Designing a minibinder against a PHD-type protein from Dreissena polymorpha

The surface this binder covers runs from a highly charged helix, across short strands bearing aromatic side chains, to a second helix and the loop after it. It belongs to a PHD-type domain-containing protein from Dreissena polymorpha, and the binder is a three-helix protein of 70 residues. All structures and binding outcomes here are computed by a model, and none has been measured.

Target sequence: MEREKTAAEKDRRDAQRALEADERKRLKEQEESEKIKRKEERVEKRLAREQEQKKNADEKRDRGKLANKKFTCGVCGMRGRVLDESKGIVWFECDEKVCGKWYHFECLHRSEQDYLRESMEEGESWYCKACKPWLYCEE

Starting binder: SRAEGQAEVARHYSAIYREIKRGPTPEEARRLRARAYRFKEANVKLGYMSPEAREDHQLLLVLAQERISQ

Each variant makes changes to the reference, meaning the best design so far, and is compared with it.

1. Q: What happens with serine 50 to threonine, in a binder loop, and serine 69 to arginine, at the end of helix 3? A: This variant is more likely to bind, by the model, and both changes enter the reference. Ser69 only grazes the target's Glu93 and Lys97, whereas the longer, positive arginine forms a salt bridge with Glu93. Position 50 has no lasting contact either way. The bridge is a plausible reason for the gain, though neither change is tested alone.

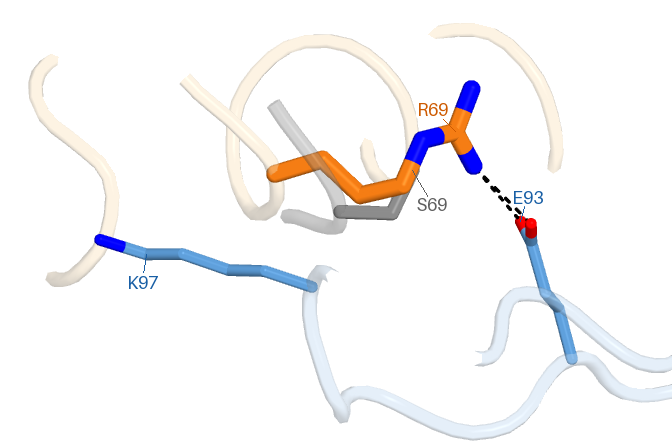
Serine 69 to arginine beside the target's Glu93 and Lys97, with the old side chain gray, the new one orange and target residues blue. These views use one predicted model apiece and draw its polar contacts as dashes; the description keeps to bonds found in a majority of the models.

2. Q: How does the binder fare with arginine 30 to phenylalanine in helix 2 and isoleucine 68 to leucine in helix 3? A: The pair is predicted to be damaging. Phe30 keeps the arginine's contacts with the target's Glu124 and Ser125 and adds Gly123, but an oily ring may suit this polar loop poorly. Ile68 rests against the target's Asp95, which the differently branched leucine only brushes. Either could be responsible.

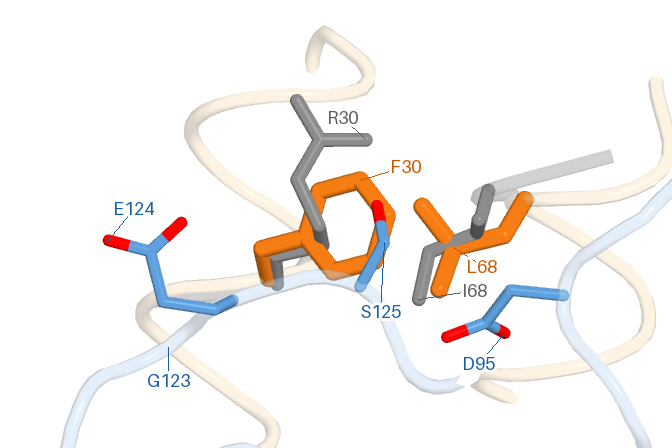
Arginine 30 to phenylalanine and isoleucine 68 to leucine, with the target's Asp95, Gly123, Glu124 and Ser125.

3. Q: What follows from leucine 59 to isoleucine and arginine 69 to serine, both in helix 3? A: Binding becomes less likely, by the model. Position 59 shifts from the target's Asp62 and Arg63 to Arg63 and Leu66, and Ser69 gives up the salt bridge with the target's Glu93. This fits a useful role for the bridge, although the isoleucine may share the blame.

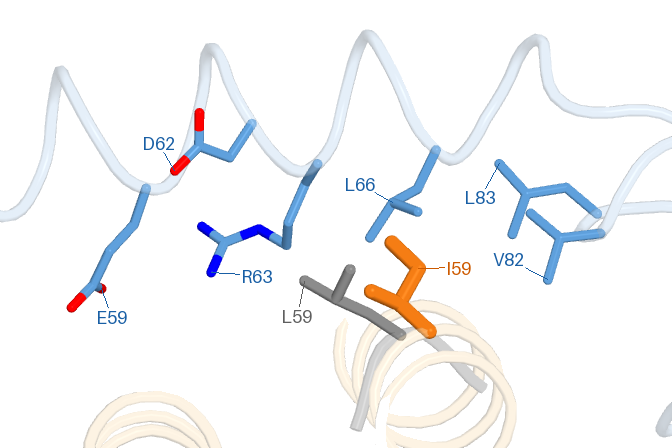
Leucine 59 to isoleucine, with the target's Asp62, Arg63 and Leu66 among the residues drawn.

4. Q: What about tyrosine 17 to glutamine in helix 1, with leucine 63 to isoleucine in helix 3? A: The model predicts that this combination is damaging. Tyr17 lies along the target's Lys55, Asp58 and Glu59, hydrogen bonding to the helix backbone and to Asp62, while glutamine merely skims the target's Arg63. Position 63 moves from the target's Asp62 to Leu66. The contacts cannot say which change costs more.

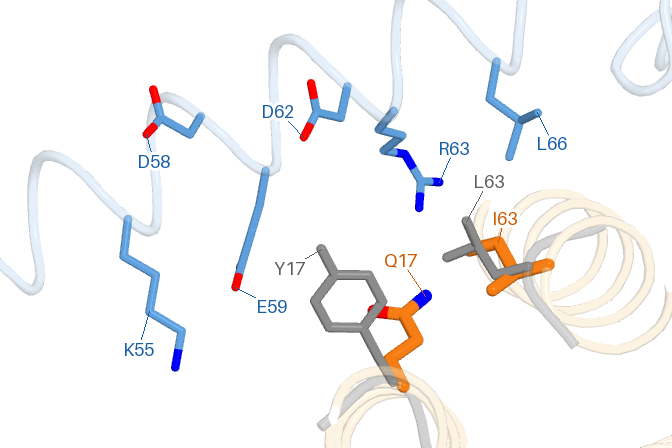
Tyrosine 17 to glutamine and leucine 63 to isoleucine, near the target's Lys55, Asp58, Glu59, Asp62, Arg63 and Leu66.

5. Q: What is the effect of tyrosine 37 to histidine, in helix 2? A: By the model, the variant is far less likely to bind. Tyr37 lies against the target's Arg117, Met120 and Glu121, and histidine keeps only Met120 and Glu121. As the sole change, it shows that this position is sensitive. A smaller, more polar ring probably covers the methionine and its neighbors less well.

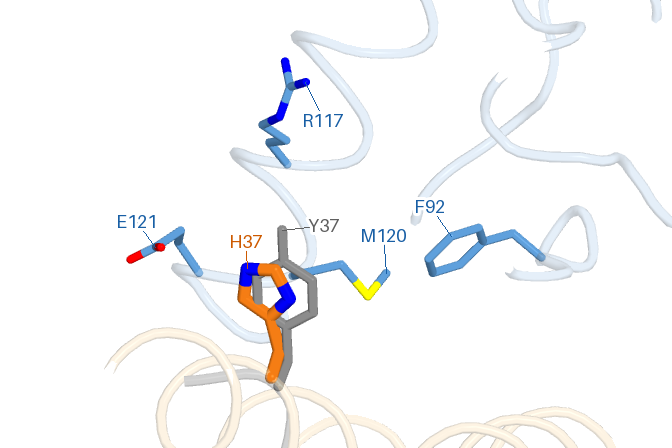
Tyrosine 37 to histidine, with the target's Phe92, Arg117, Met120 and Glu121.

6. Q: How does glutamine 6 to glutamate, early in helix 1, turn out? A: It is predicted to be advantageous, and Glu6 is carried forward. Neither side chain holds a contact with the target. Elsewhere the binder's Arg38 settles against the target's Glu121, but the contacts offer no clear explanation. A negative charge near the start of a helix can stabilize it, which may apply here.

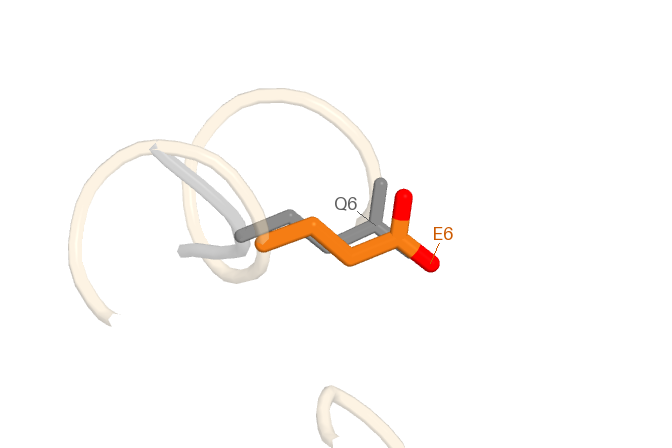
Glutamine 6 to glutamate, with no target residue near enough to draw.

7. Q: What comes of arginine 30 to threonine in helix 2 and glutamate 55 to aspartate in helix 3? A: Together they leave the design less likely to bind, by the model. Arg30 spans the target's Gly123, Glu124 and Ser125, while threonine reaches only Glu124. Asp55 still touches the target's Leu83, but loses the salt bridge to Arg63 and sits near the like-charged Glu85. Shorter reach may hurt at either site.

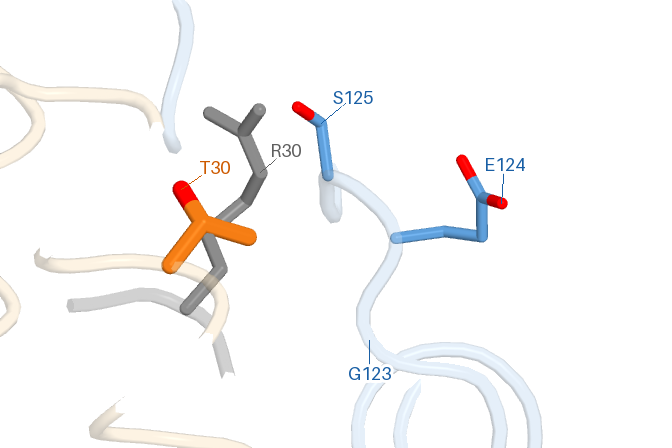
Arginine 30 to threonine, with the target's Gly123, Glu124 and Ser125.

8. Q: What happens with lysine 21 to glutamate in helix 1 and glutamine 65 to histidine in helix 3? A: The predicted effect is damaging. Lys21 forms a salt bridge with the target's Asp62, whereas glutamate puts a negative charge against the target's Glu59. His65 keeps the glutamine's contact with the target's Glu93, hydrogen bonds to Glu93 and Asp95, and touches Trp102. The charge reversal may outweigh these additions, but it is not isolated.

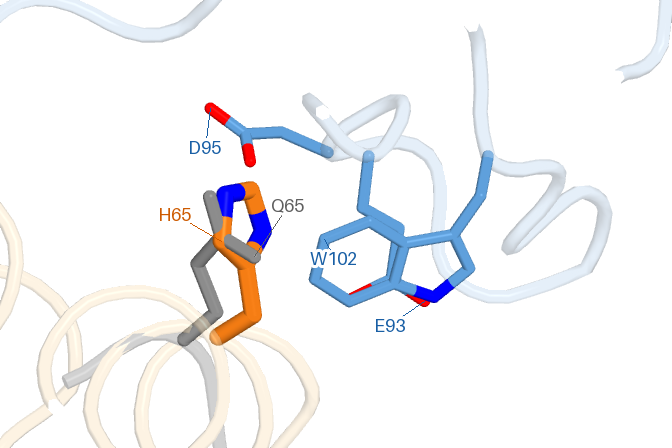
Glutamine 65 to histidine, with the target's Glu93, Asp95 and Trp102.

9. Q: What does tyrosine 17 to asparagine, in helix 1, do? A: It is predicted to be tolerated, with about the same outcome, and the reference keeps tyrosine. Asparagine loses all of the tyrosine's contacts with the target's Lys55, Asp58, Glu59 and Asp62. Meanwhile the binder's Gln58 and Leu59 gain packing on the target's Val82, Leu66 and Leu83, perhaps compensating. A residue with many contacts can be dispensable, so losing the tyrosine need not explain variant 4.

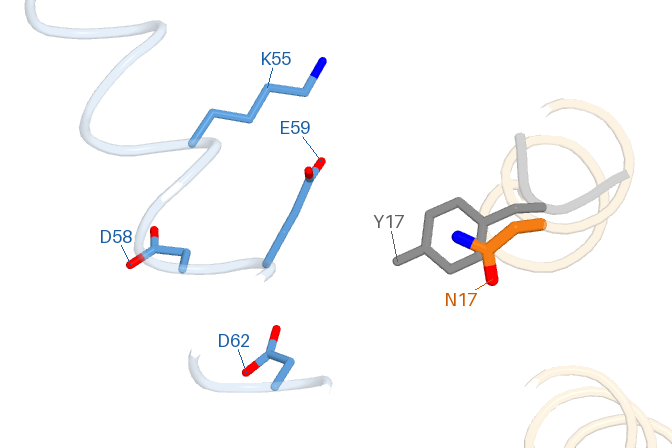
Tyrosine 17 to asparagine, with the target's Lys55, Asp58, Glu59 and Asp62.

10. Q: How do alanine 64 to leucine and glutamine 65 to lysine, neighbors in helix 3, fare? A: The model finds this variant less likely to bind. Position 64 has no lasting target contact before or after. Lys65 retains the contact with the target's Glu93, and adds a salt bridge with Asp95 and hydrogen bonds to the backbone of Cys94 and Asp95. These apparently favorable contacts leave the decline unexplained.

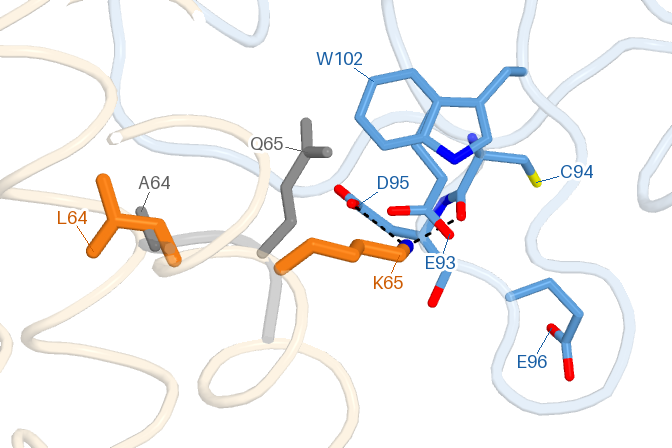
Glutamine 65 to lysine and alanine 64 to leucine, with the target's Glu93, Cys94, Asp95, Glu96 and Trp102.

11. Q: What results from serine 14 to arginine in helix 1 and arginine 33 to lysine in helix 2? A: This pair is predicted to be severely damaging. Arg14 gives up the serine's hydrogen bond to the target's Lys55 and hardly reaches Glu59. Arg33 lies on the target's Met120, forms a salt bridge with Asp95 and hydrogen bonds to the backbone of Glu124, but lysine keeps only Met120. Arginine's broad, forked tip may be needed to hold both polar partners, though position 14 could also contribute.

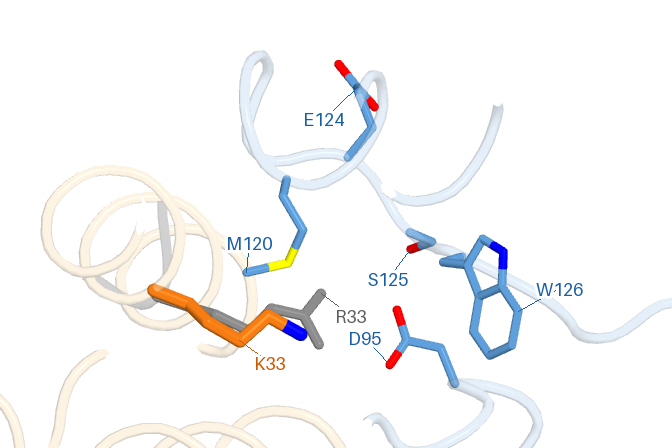
Arginine 33 to lysine, with the target's Asp95, Met120, Glu124, Ser125 and Trp126.

12. Q: What about tyrosine 37 to methionine and arginine 38 to serine, both in helix 2? A: Modelled binding becomes less likely. Met37 keeps the target's Met120 but trades Glu121 for Phe92. Ser38 loses the arginine's packing and backbone hydrogen bond with the same Glu121. Releasing this part of the target from both positions is a possible cause.

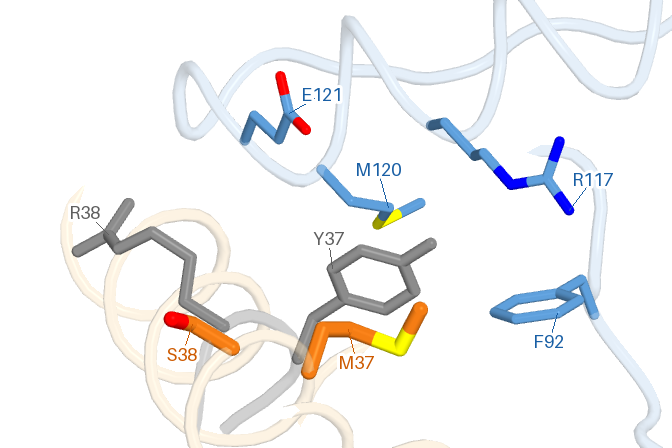
Tyrosine 37 to methionine and arginine 38 to serine, with the target's Phe92, Arg117, Met120 and Glu121.

13. Q: How does the design respond to tyrosine 37 to phenylalanine in helix 2 and leucine 61 to glycine in helix 3? A: The changes are predicted to be damaging. Phe37 preserves the tyrosine's contacts with the target's Met120 and Glu121 and adds Arg117. Gly61 loses the leucine's packing on the target's Phe92, and glycine also tends to weaken helices. That makes it the likelier culprit, without clearing the phenylalanine.

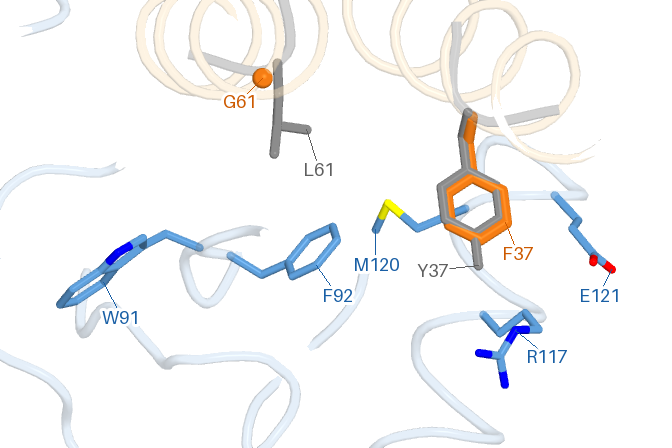
Tyrosine 37 to phenylalanine and leucine 61 to glycine, with the target's Trp91, Phe92, Arg117, Met120 and Glu121.

14. Q: What follows from glutamine 58 to tryptophan and valine 62 to tyrosine, in helix 3? A: The design is much less likely to bind, by the model. Trp58 spreads over the target's Leu66, Val82, Leu83, Glu85 and Trp91, but loses the glutamine's hydrogen bond to the Trp91 backbone. Val62 nestles among the target's Leu66, Val82 and Trp102, while tyrosine leaves Val82 and extends to Lys69 and Phe71. The binder's Leu61 also comes off the target's Phe92, suggesting that the large rings crowd the site.

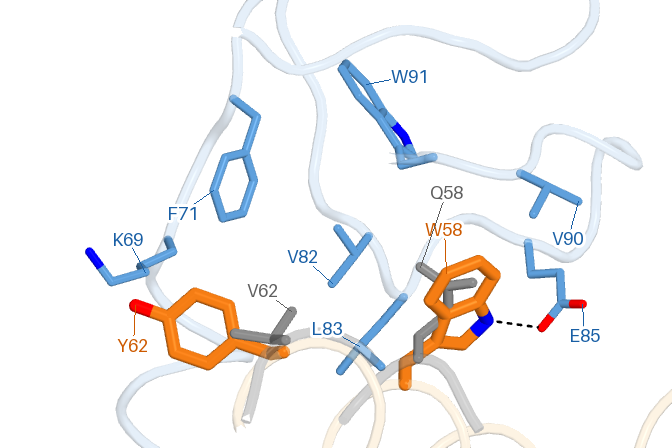
Glutamine 58 to tryptophan and valine 62 to tyrosine, with target residues including Lys69, Phe71, Val82, Leu83 and Trp91.

15. Q: What is the effect of valine 62 to alanine, in helix 3? A: The model predicts that it is highly damaging. Where valine fits against the target's Leu66, Val82 and Trp102, alanine scarcely reaches Leu66 and Val82 and loses Trp102. This lone change probably leaves a hydrophobic hollow underfilled. Taken with variant 14, it suggests that a snug fit matters here.

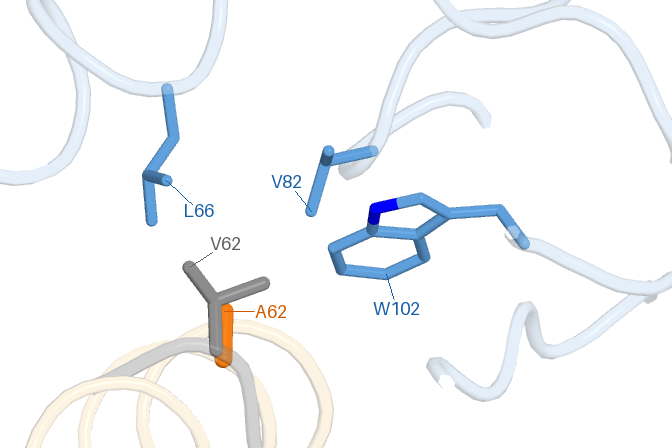
Valine 62 to alanine, with the target's Leu66, Val82 and Trp102.

16. Q: What happens with arginine 33 to alanine and tyrosine 37 to arginine, in helix 2? A: Binding is far less likely, by the model, which cannot place the binder with confidence. No new contacts can therefore be described. In the reference both residues rest on the target's Met120, with Arg33 also holding Asp95 and Glu124, and Tyr37 touching Glu121. Replacing both plausibly removes an anchor.

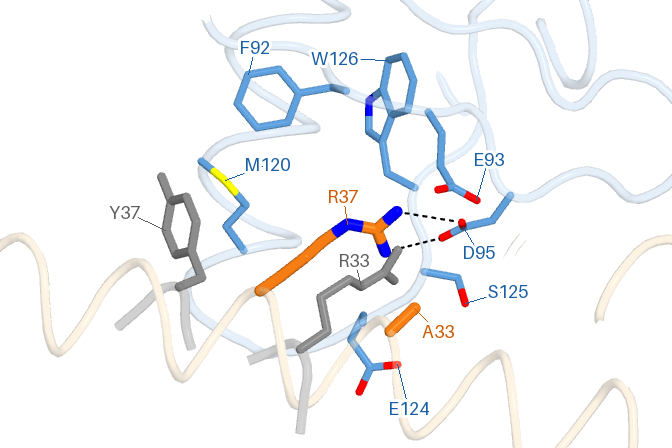
Tyrosine 37 to arginine and arginine 33 to alanine, with target residues including Phe92, Asp95, Met120 and Glu124.

17. Q: What comes of serine 14 to glutamine in helix 1 and glutamate 41 to glutamine in helix 2? A: The combination is predicted to be advantageous, and both changes join the reference. Position 14 exchanges a hydrogen bond to the target's Lys55 for one to Glu59. Position 41 has no lasting contact in either form, but sheds a negative charge, which may suit the largely acidic surface. The binder's Gln65 also gains packing on the target's Trp102. Credit cannot be divided between the changes.

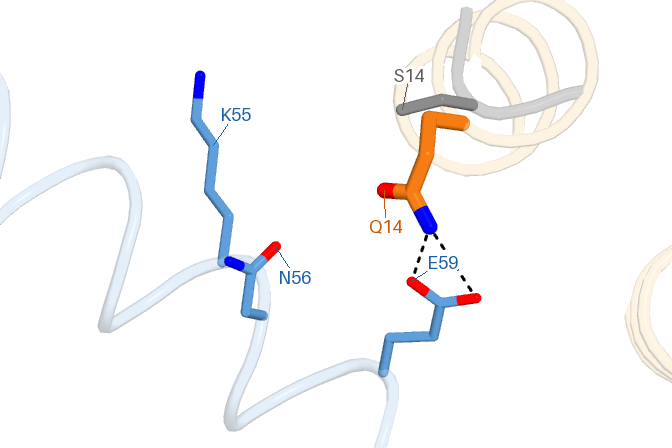
Serine 14 to glutamine, with the target's Lys55, Asn56 and Glu59.

18. Q: How do arginine 33 to phenylalanine in helix 2 and aspartate 56 to glutamine in helix 3 turn out? A: They are predicted to be very damaging. Phe33 lies against the target's Phe92 and Met120, but cannot make the arginine's bonds to Asp95 and the Glu124 backbone. Gln56 escapes the aspartate's closeness to the target's Glu59, yet loses its salt bridge with Arg63. Every variant replacing Arg33 falls steeply, which points to that residue, although each carries a second change.

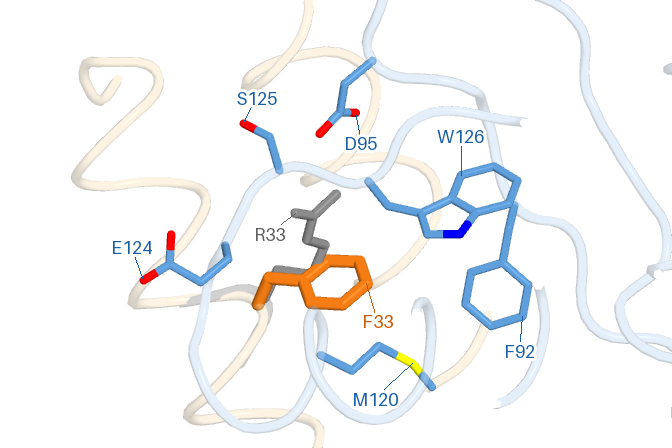
Arginine 33 to phenylalanine, with the target's Phe92, Asp95, Met120, Glu124, Ser125 and Trp126.

The best design overall is variant 17, which the model finds far more likely to bind than the start, with a confidently predicted interface. It carries glutamine 6 to glutamate, serine 14 to glutamine, glutamate 41 to glutamine, serine 50 to threonine and serine 69 to arginine.

Final binder: SRAEGEAEVARHYQAIYREIKRGPTPEEARRLRARAYRFKQANVKLGYMTPEAREDHQLLLVLAQERIRQ

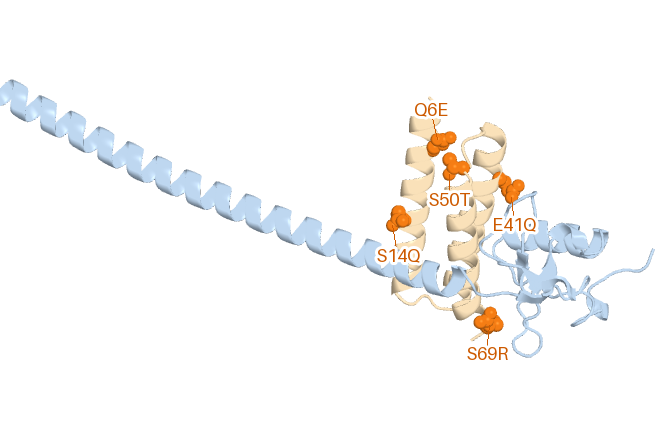
The final complex, with the target pale blue, the binder pale orange and side chains that differ from the start as orange spheres.

What, then, does this target want? The predictions favor a compact hydrophobic side chain at binder position 62, where valine fits the target's Leu66, Val82 and Trp102, and a large aromatic ring at position 37, where tyrosine covers Met120 and Glu121. Single changes support both. Paired changes suggest keeping the binder's Arg33 to link the target's Asp95 and Glu124, Leu61 to cover Phe92, and Gln58 to bond with the backbone of Trp91.

Around this core, the predictions lean toward long polar side chains with matching partners: the binder's Arg69, Lys21, Glu55 and Gln14 meet the target's Glu93, Asp62, Arg63 and Glu59, respectively. Position 17 is more forgiving than its contacts imply, while position 6 matters without touching the target.

The modelled outcomes argue against alanine at binder position 62 and histidine at 37 and, less directly, against replacing Arg33, placing bulky rings at 58 and 62 together, or putting negative charge beside the target's acidic residues. Extra contacts alone are no assurance of better predicted binding.